# Editing a nanobody against a ribosome-associated protein

The target was a ribosome-associated protein from Betaproteobacteria, or possibly one domain of it. The binding site comprised a strand near its N-terminus, the following loop, the end of a helix and a lysine near the C-terminus.

Target sequence: MSIVIEVRGDHIQLDQALKTTGLCHSGGFAHAEIEAGRVEVDGSVELRKRAKLRPGQRIAYGGETIELVAPKAS

Starting nanobody: QVQLVESGGGLVQPGGSLRLSCAASGFTISEYWMTWVRQAPGKGPEWIAVILDNGDIIRTDSTKGRFTISRDNAKNTLYLQMTSLKPEDTALYYCAKNKEETMEIEYRGPGTQVTVSS

Predicted structure:
Amino acid sequence: MSIVIEVRGDHIQLDQALKTTGLCHSGGFAHAEIEAGRVEVDGSVELRKRAKLRPGQRIAYGGETIELVAPKAS
Amino acid sequence: QVQLVESGGGLVQPGGSLRLSCAASGFTISEYWMTWVRQAPGKGPEWIAVILDNGDIIRTDSTKGRFTISRDNAKNTLYLQMTSLKPEDTALYYCAKNKEETMEIEYRGPGTQVTVSS
């Protein structure tokens, strides 16, 4: 199953992406999971809990994938 | 006295489009995360899309981008634009107010039925 985040600003932080999608229920839990090496960004383990991510990037955590995309044109 | 009232559902042929509306009262929708959820017969609820207080959108990939969540803050109304509808989209659709900055749903409306059938 994939989750998509439409990023309206320049970026979203990795911990925020995990919290907002509900894959992590709190910031503290997200930070612990990131620091434990359980989160990948674009196929590589990411240990920086506040890494700035942009449209086109992908997060993998807990068997789920988060796709970061630009907002759809309306 | 939070109130959410959905409308815009109905019977539509495959390939058709519908716009669902959710009129909110008792709170300001731009201050909260708001969610569209659907529940097909015999299945558990499935969240479709969330619009955050800052306007960011999170959506499931299961609808393949055919559904667009939006809001009109001046009218305190949430929308779901549905296109290229398929029979598997048949469900009760309801809007929900999330608990502050979480995916947990605090309050939901009674829903509007969408039926996609030829």
């Amino acid at each position: 199953m994939s989750i998509v985040i439409e990023v309206r600003g320049d970026h979203i932080q990795l911990d925020q992406a995990l919290k907002t999608t509900g894959l992590c229920h709190s910031g503290g839990f997200a930070h612990a999971e990131i620091e434990a090496g359980r989160v990948e960004v674009d196929g590589s383990v990411e240990l920086r809990k506040r890494a700035k991510l942009r449209p086109g990037q992908r997060i993998a955590y807990g068997g789920e994938t988060i796709e970061l995309v630009a907002p759809k044109a309306s | 006295q939070v109130q959410l009232v959905e409308s815009g559902g109905g019977l539509v042929q495959p390939g058709g489009s519908l716009r669902l509306s959710c009129a909110a009262s008792g709170f300001t929708i731009s201050e909260y995360w708001m969610t569209w959820v659907r529940q097909a017969p015999g299945k558990g609820p499935e969240w479709i899309a969330v619009i955050l207080d800052n306007g960011d959108i999170i959506r499931t990939d299961s609808t393949k981008g055919r559904f667009t969540i939006s809001r009109d803050n001046a009218k305190n109304t949430l929308y779901l634009q549905m296109t290229s509808l398929k029979p598997e989209d048949t469900a009760l659709y309801y809007c929900a107010k999330n608990k502050e900055e979480t995916m947990e749903i605090e309050y939901r409306g009674p829903g509007t039925q969408v039926t996609v059938s030829s």

All structures were computed, and each reported effect rests on a prediction about the interface, not a measurement. Numbering is sequential along each chain and follows no antibody scheme.

In the starting model, the binder's CDR2 loop and adjoining framework lay along the target strand, with binder Ile57, Arg59 and Asp61 hydrogen-bonded, backbone to backbone, to target Glu6, Val4 and Ser2. Binder Trp33, Ile58 and Met103 met the helix end. Each variant was made from, and compared with, the best design so far, called the baseline.

## Leucine 52 to arginine

Binder Leu52, in CDR2, only grazed target Thr20. Replacing it with arginine was predicted to hurt binding. The variant could not be placed confidently on the target, so any reason is an inference: a long, charged side chain may have fitted poorly beside the helix.

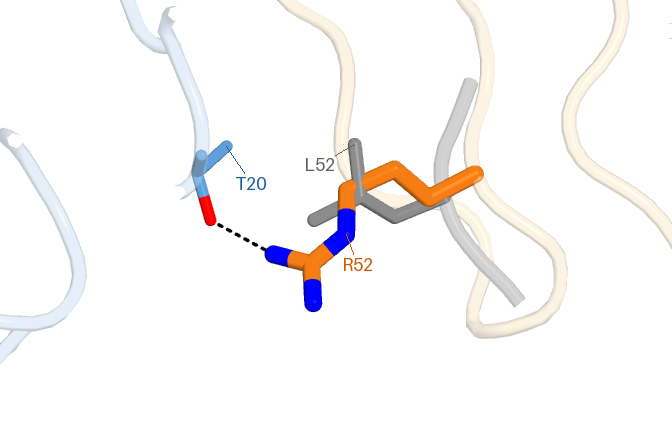
Leucine 52 to arginine near target Thr20, with the old side chain gray, the new one orange and the target residue blue. Only one of the repeated predictions is pictured each time, with dashes for its possible hydrogen bonds; the text goes by what most predictions agree on, which may be fewer bonds.

## Asparagine 54 to aspartate and isoleucine 57 to leucine

In CDR2, Asn54 brushed target Arg8, while Ile57 rested against target Glu6 and paired with its backbone. The double replacement was predicted to lower affinity sharply, and no reliable pose emerged. Leucine favors strands less than the beta-branched isoleucine does, which may have mattered, but the two effects could not be separated.

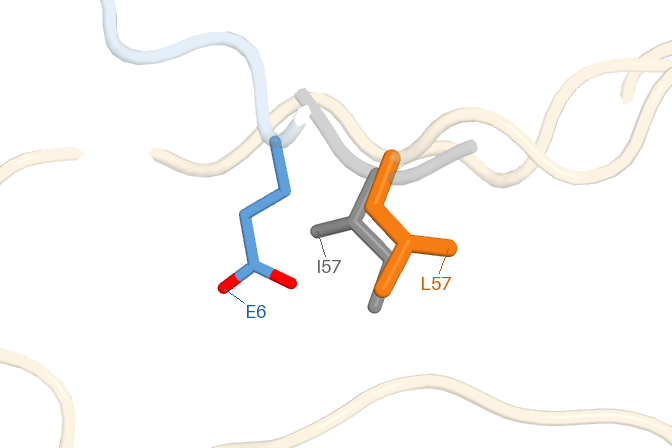
Isoleucine 57 to leucine, with target Glu6.

## Aspartate 56 to leucine and glutamate 101 to lysine

Binder Asp56 hydrogen-bonded to the backbone of target Arg8, whereas Glu101, in CDR3, had no steady partner. Set against the baseline, this variant's predicted binding was better. Leu56 now lay against target Ile5, and Lys101 also lacked a steady contact. The new hydrophobic contact seemed the likelier cause, although neither replacement was tested alone. Both were carried forward.

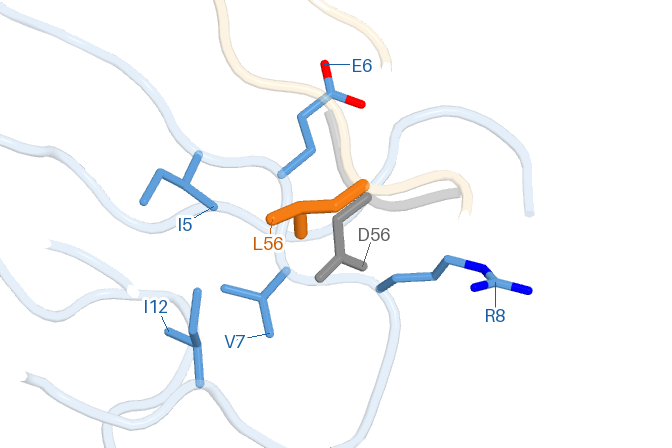
Aspartate 56 to leucine, with target Ile5, Arg8 and Ile12.

## Methionine 103 to leucine

Met103, in CDR3, leaned on target Thr21. With leucine there, the computed verdict was an impaired binder. Leu103 only skimmed target Thr20, Thr21 and Gly22, and binder Trp47 lost its contact with target Ile3. The shorter, branched side chain probably reached the helix end less easily.

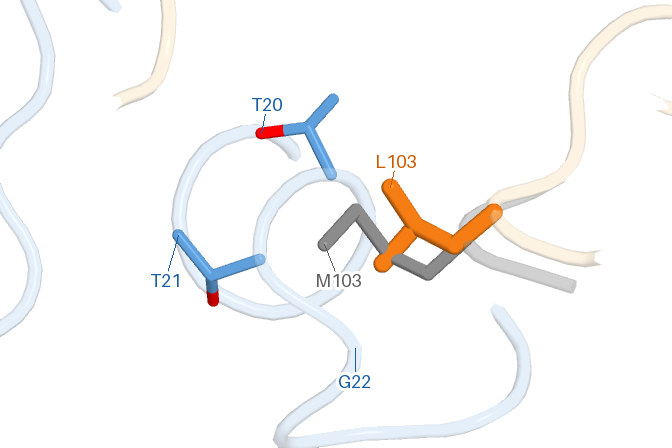
Methionine 103 to leucine, with target Thr20, Thr21 and Gly22.

## Isoleucine 58 to methionine and methionine 103 to leucine

Binder Ile58 sat against target Thr20 and Thr21, and binder Met103 against Thr21. Replacing both impaired predicted binding. Met58 kept the threonine contacts and added target Ile5, while Leu103 still met Thr21, so packing alone did not explain the loss. Binder Asp61 came near target Glu67, a possible repulsion, and Leu103 had already been unfavorable by itself.

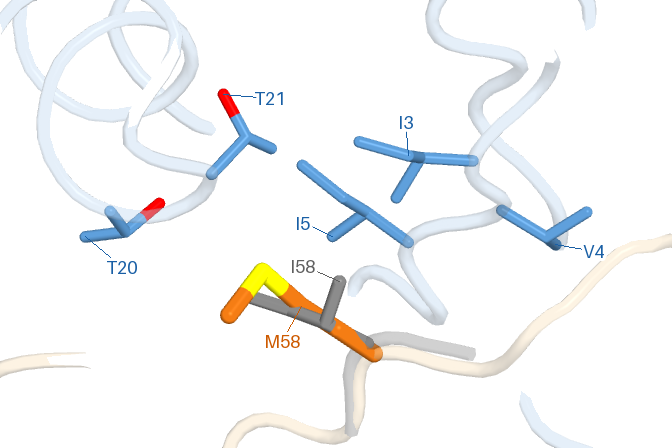
Isoleucine 58 to methionine, with target Ile5, Thr20 and Thr21.

## Asparagine 54 to aspartate and isoleucine 58 to tyrosine

In this baseline, the backbone of binder Asn54 hydrogen-bonded to target Arg8, and binder Ile58 contacted target Thr20 and Thr21. The pair of replacements was predicted to hurt binding badly, leaving no trustworthy pose. A tyrosine ring may have been too bulky for the space between strand and helix, though it was not tested alone.

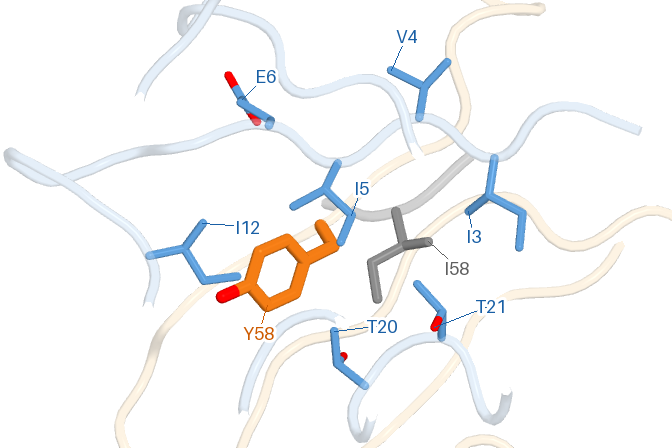
Isoleucine 58 to tyrosine, with target Ile5, Ile12, Thr20 and Thr21.

## Asparagine 54 to valine

Binder Asn54, with its backbone bond to target Arg8, was next replaced alone. The valine variant was predicted to lower affinity. Val54 made no lasting contact with the target. Because the lost bond came from the backbone, valine probably acted through loop shape: it adopts turn conformations less readily than asparagine or aspartate.

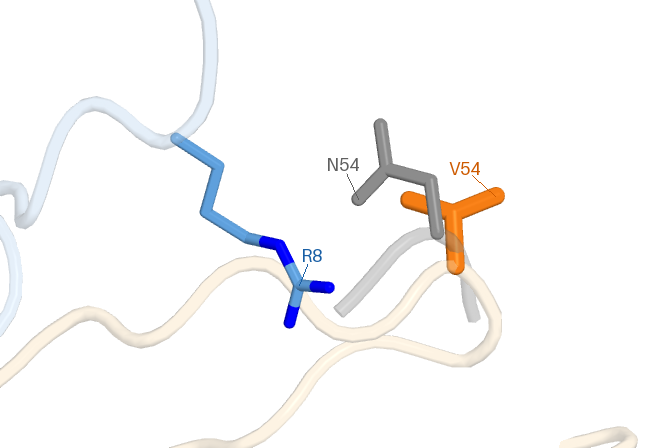
Asparagine 54 to valine, with target Arg8.

## Isoleucine 57 to proline

Binder Ile57 was paired with target Glu6 along the strand. Compared with the baseline, the proline variant's modelled binding was far worse, and its position on the target was uncertain. Proline lacks a backbone amide hydrogen and distorts strands, so it probably disrupted the pairing.

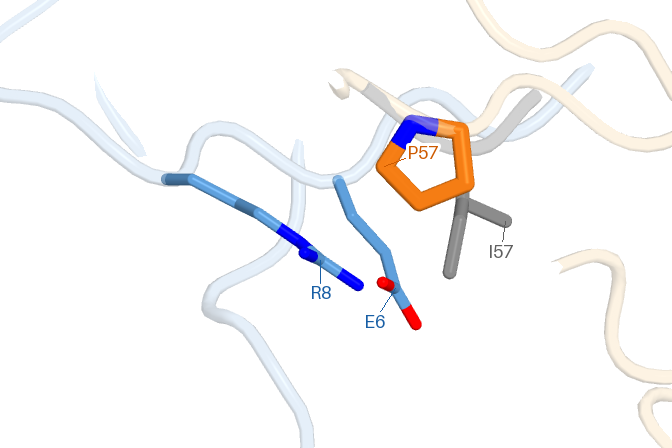
Isoleucine 57 to proline, with target Glu6 and Arg8.

## Arginine 59 to threonine

Binder Arg59 lay against target Val4, paired with its backbone and formed a salt bridge with target Glu6, despite the nearby positive charge of target Lys72. The computed verdict on threonine was a severely impaired binder, with no dependable pose. Threonine suits strands, so losing the salt bridge and the long side chain's packing was the likelier explanation.

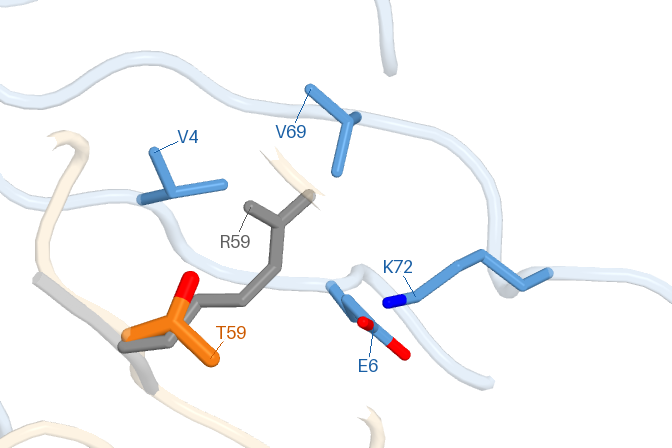
Arginine 59 to threonine, with target Val4, Glu6, Val69 and Lys72.

## Leucine 52 to glutamate and leucine 56 to phenylalanine

In the baseline, binder Leu52 rested on target Thr20 and binder Leu56 on target Ile5. Together these replacements greatly impaired predicted binding, and no convincing complex was obtained. Glutamate may have buried an unpaired charge, phenylalanine may have crowded the strand, or both.

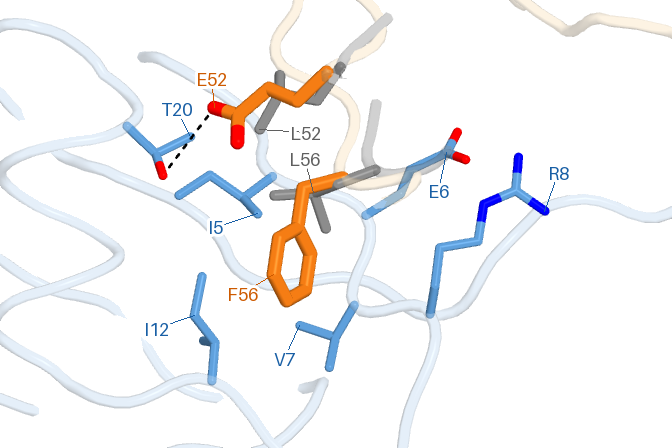
Leucine 52 to glutamate and leucine 56 to phenylalanine, with target Ile5, Ile12 and Thr20.

## Glycine 55 to leucine

Gly55, in CDR2, made only glancing contact with target Arg8. Leucine here was predicted to hurt binding greatly. Leu55 gained packing and a backbone-to-backbone bond with Arg8, but binder Leu56 left target Ile5, and binder Thr68 lost its hydrogen bond to target Lys72. Glycine may have allowed a turn that kept the wider interface aligned.

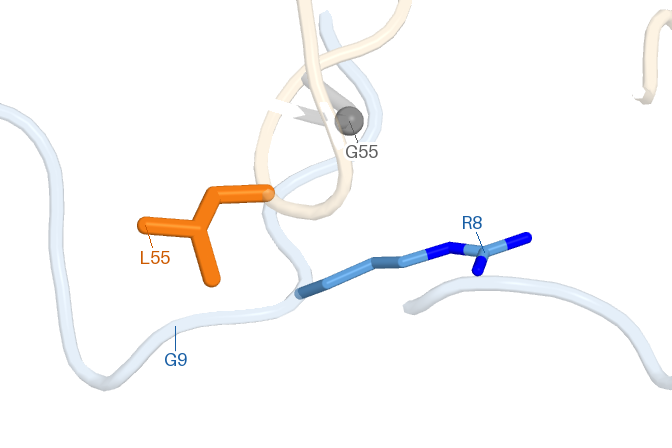
Glycine 55 to leucine, with target Arg8 and Gly9 and the old binder laid onto the new pose.

## Asparagine 54 to methionine and leucine 56 to valine

Binder Asn54 bonded through its backbone to target Arg8, and binder Leu56 touched target Ile5. This variant was predicted to lower affinity steeply and could not be positioned reliably. Methionine may have suited the turn poorly, or valine may have fallen short of Ile5; their shares remained unknown.

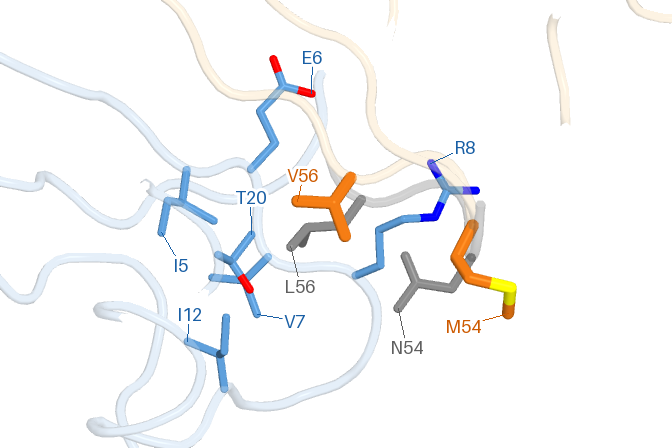
Asparagine 54 to methionine and leucine 56 to valine, with target Ile5, Arg8 and Thr20.

## Methionine 103 to arginine

Binder Met103 contacted target Thr21 through packing alone. With arginine in its place, predicted binding was better than the baseline's. Arg103 kept that contact and added a hydrogen bond to the backbone of Thr21. Helix ends like this one often expose carbonyl oxygens, which plausibly suited a long, positive hydrogen-bond donor in a way leucine could not match. Arg103 joined the baseline.

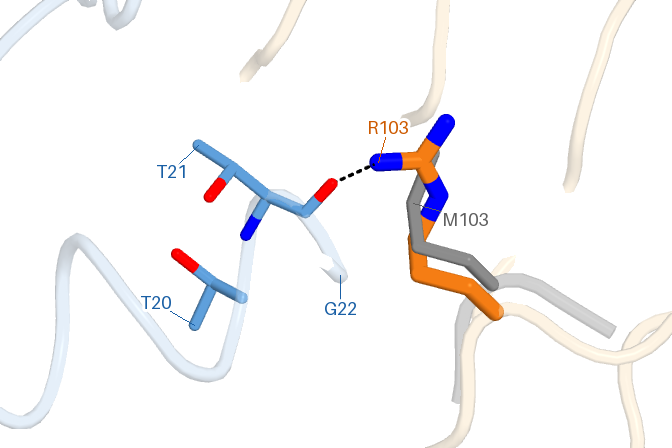
Methionine 103 to arginine, with target Thr20, Thr21 and Gly22.

## Isoleucine 57 to tyrosine

Binder Ile57 still held target Glu6 by packing and backbone pairing. For tyrosine, the computed verdict was a much poorer binder. Tyr57 kept both interactions and reached target Arg8, while binder Lys101 and Arg103 gained hydrogen bonds to target Lys19 and Thr20, respectively. However, binder Trp47 lost target Ile3, and binder Ile58 lost target Thr21. The ring may have shifted the binder, but these mixed changes did not clearly explain so large a drop.

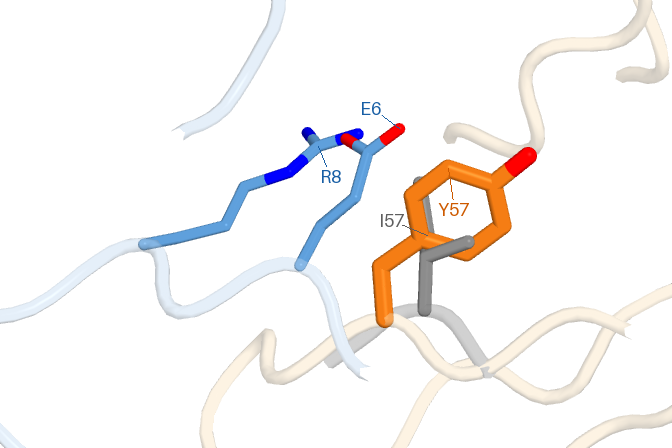
Isoleucine 57 to tyrosine, with target Glu6 and Arg8.

## Glycine 55 to glutamine

In this baseline, the backbone of binder Gly55 hydrogen-bonded to target Arg8. Glutamine strongly impaired predicted binding. Gln55 paired with the Arg8 backbone and touched target Gly9, and binder Leu56 reached target Ile12. Farther away, binder Trp47 parted from target Ile3, and binder Phe67 lost its backbone bond to target Lys72. As with leucine, local gains came with distant losses, again suggesting that the turn needed glycine.

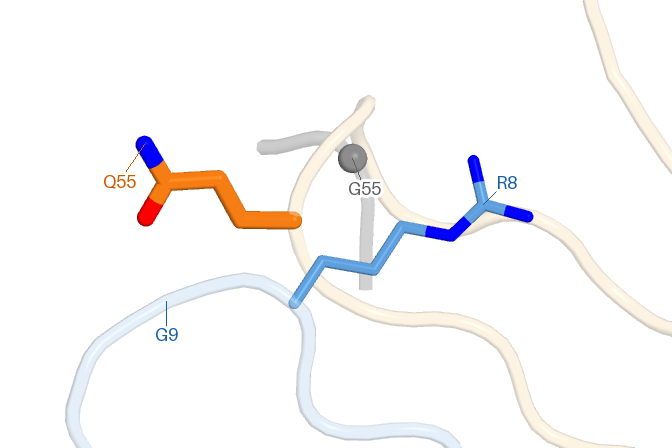
Glycine 55 to glutamine, with target Arg8 and Gly9 and the old binder laid onto the new pose.

## Asparagine 54 to aspartate and lysine 101 to glutamate

Binder Asn54 now only brushed target Arg8, and binder Lys101 had no stable contact. These replacements, the second restoring the starting residue, were predicted to help binding. Asp54 hydrogen-bonded through its backbone to Arg8, and Glu101 grazed target Lys19. Binder Ile58 also gained target Ile5, and binder Arg103 bonded to the backbone of target Thr20.

Both acidic side chains lay near positive target residues, so charge attraction may have helped, although neither could be credited alone. Both were kept. The result also suggested that the earlier Asp54 variants had suffered from their accompanying replacements or different baselines.

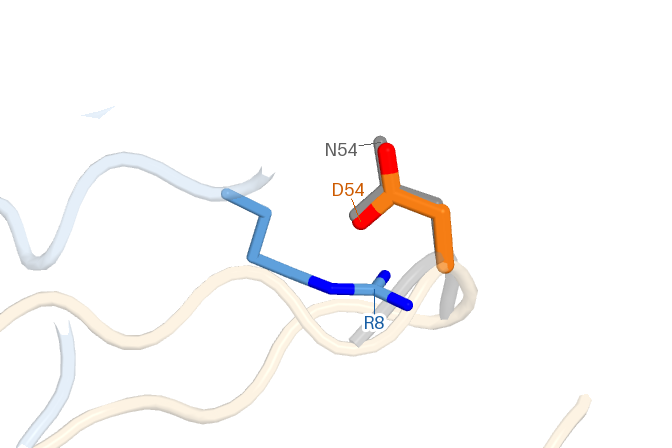
Asparagine 54 to aspartate, with target Arg8.

## Asparagine 54 to aspartate, aspartate 56 to leucine and methionine 103 to arginine

The best design overall differed from the start by these three replacements. Its predicted binding was far better than the starting nanobody's, though the modelled interface was only moderately confident.

Final nanobody: QVQLVESGGGLVQPGGSLRLSCAASGFTISEYWMTWVRQAPGKGPEWIAVILDDGLIIRTDSTKGRFTISRDNAKNTLYLQMTSLKPEDTALYYCAKNKEETREIEYRGPGTQVTVSS

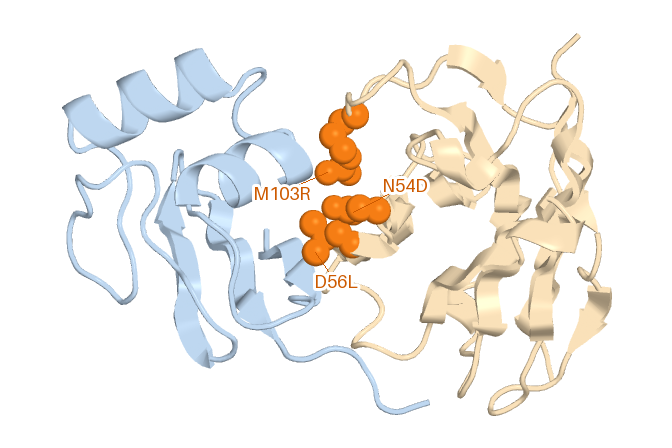
The final complex, with the target pale blue, the binder pale orange and side chains that differ from the start as orange spheres.

## What this target wants from a binder

The predictions favored a binder that paired with the target's N-terminal strand through positions 57, 59 and 61, with isoleucine at 57 and an arginine at 59 to meet target Glu6. Medium-sized hydrophobic side chains at binder positions 52, 56 and 58 covered target Ile5, Thr20 and Thr21, and a long hydrogen-bond donor, Arg103, suited the helix end. The CDR2 turn fared best with glycine at 55 and aspartate or asparagine at 54. Binder Trp33 on target Thr20, Trp47 on target Met1 and Ile3, and framework bonds to target Lys72 completed the interface, though these positions were never varied.

The predictions argued against proline or tyrosine at 57, replacing Gly55, valine at 54, and shorter side chains at 59 or 103. Charge at 52 also looked unfavorable, as did aromatic rings at 56 and 58, though the rings were seen only in double replacements. Extra local contacts were not favored when they came at the cost of established ones elsewhere.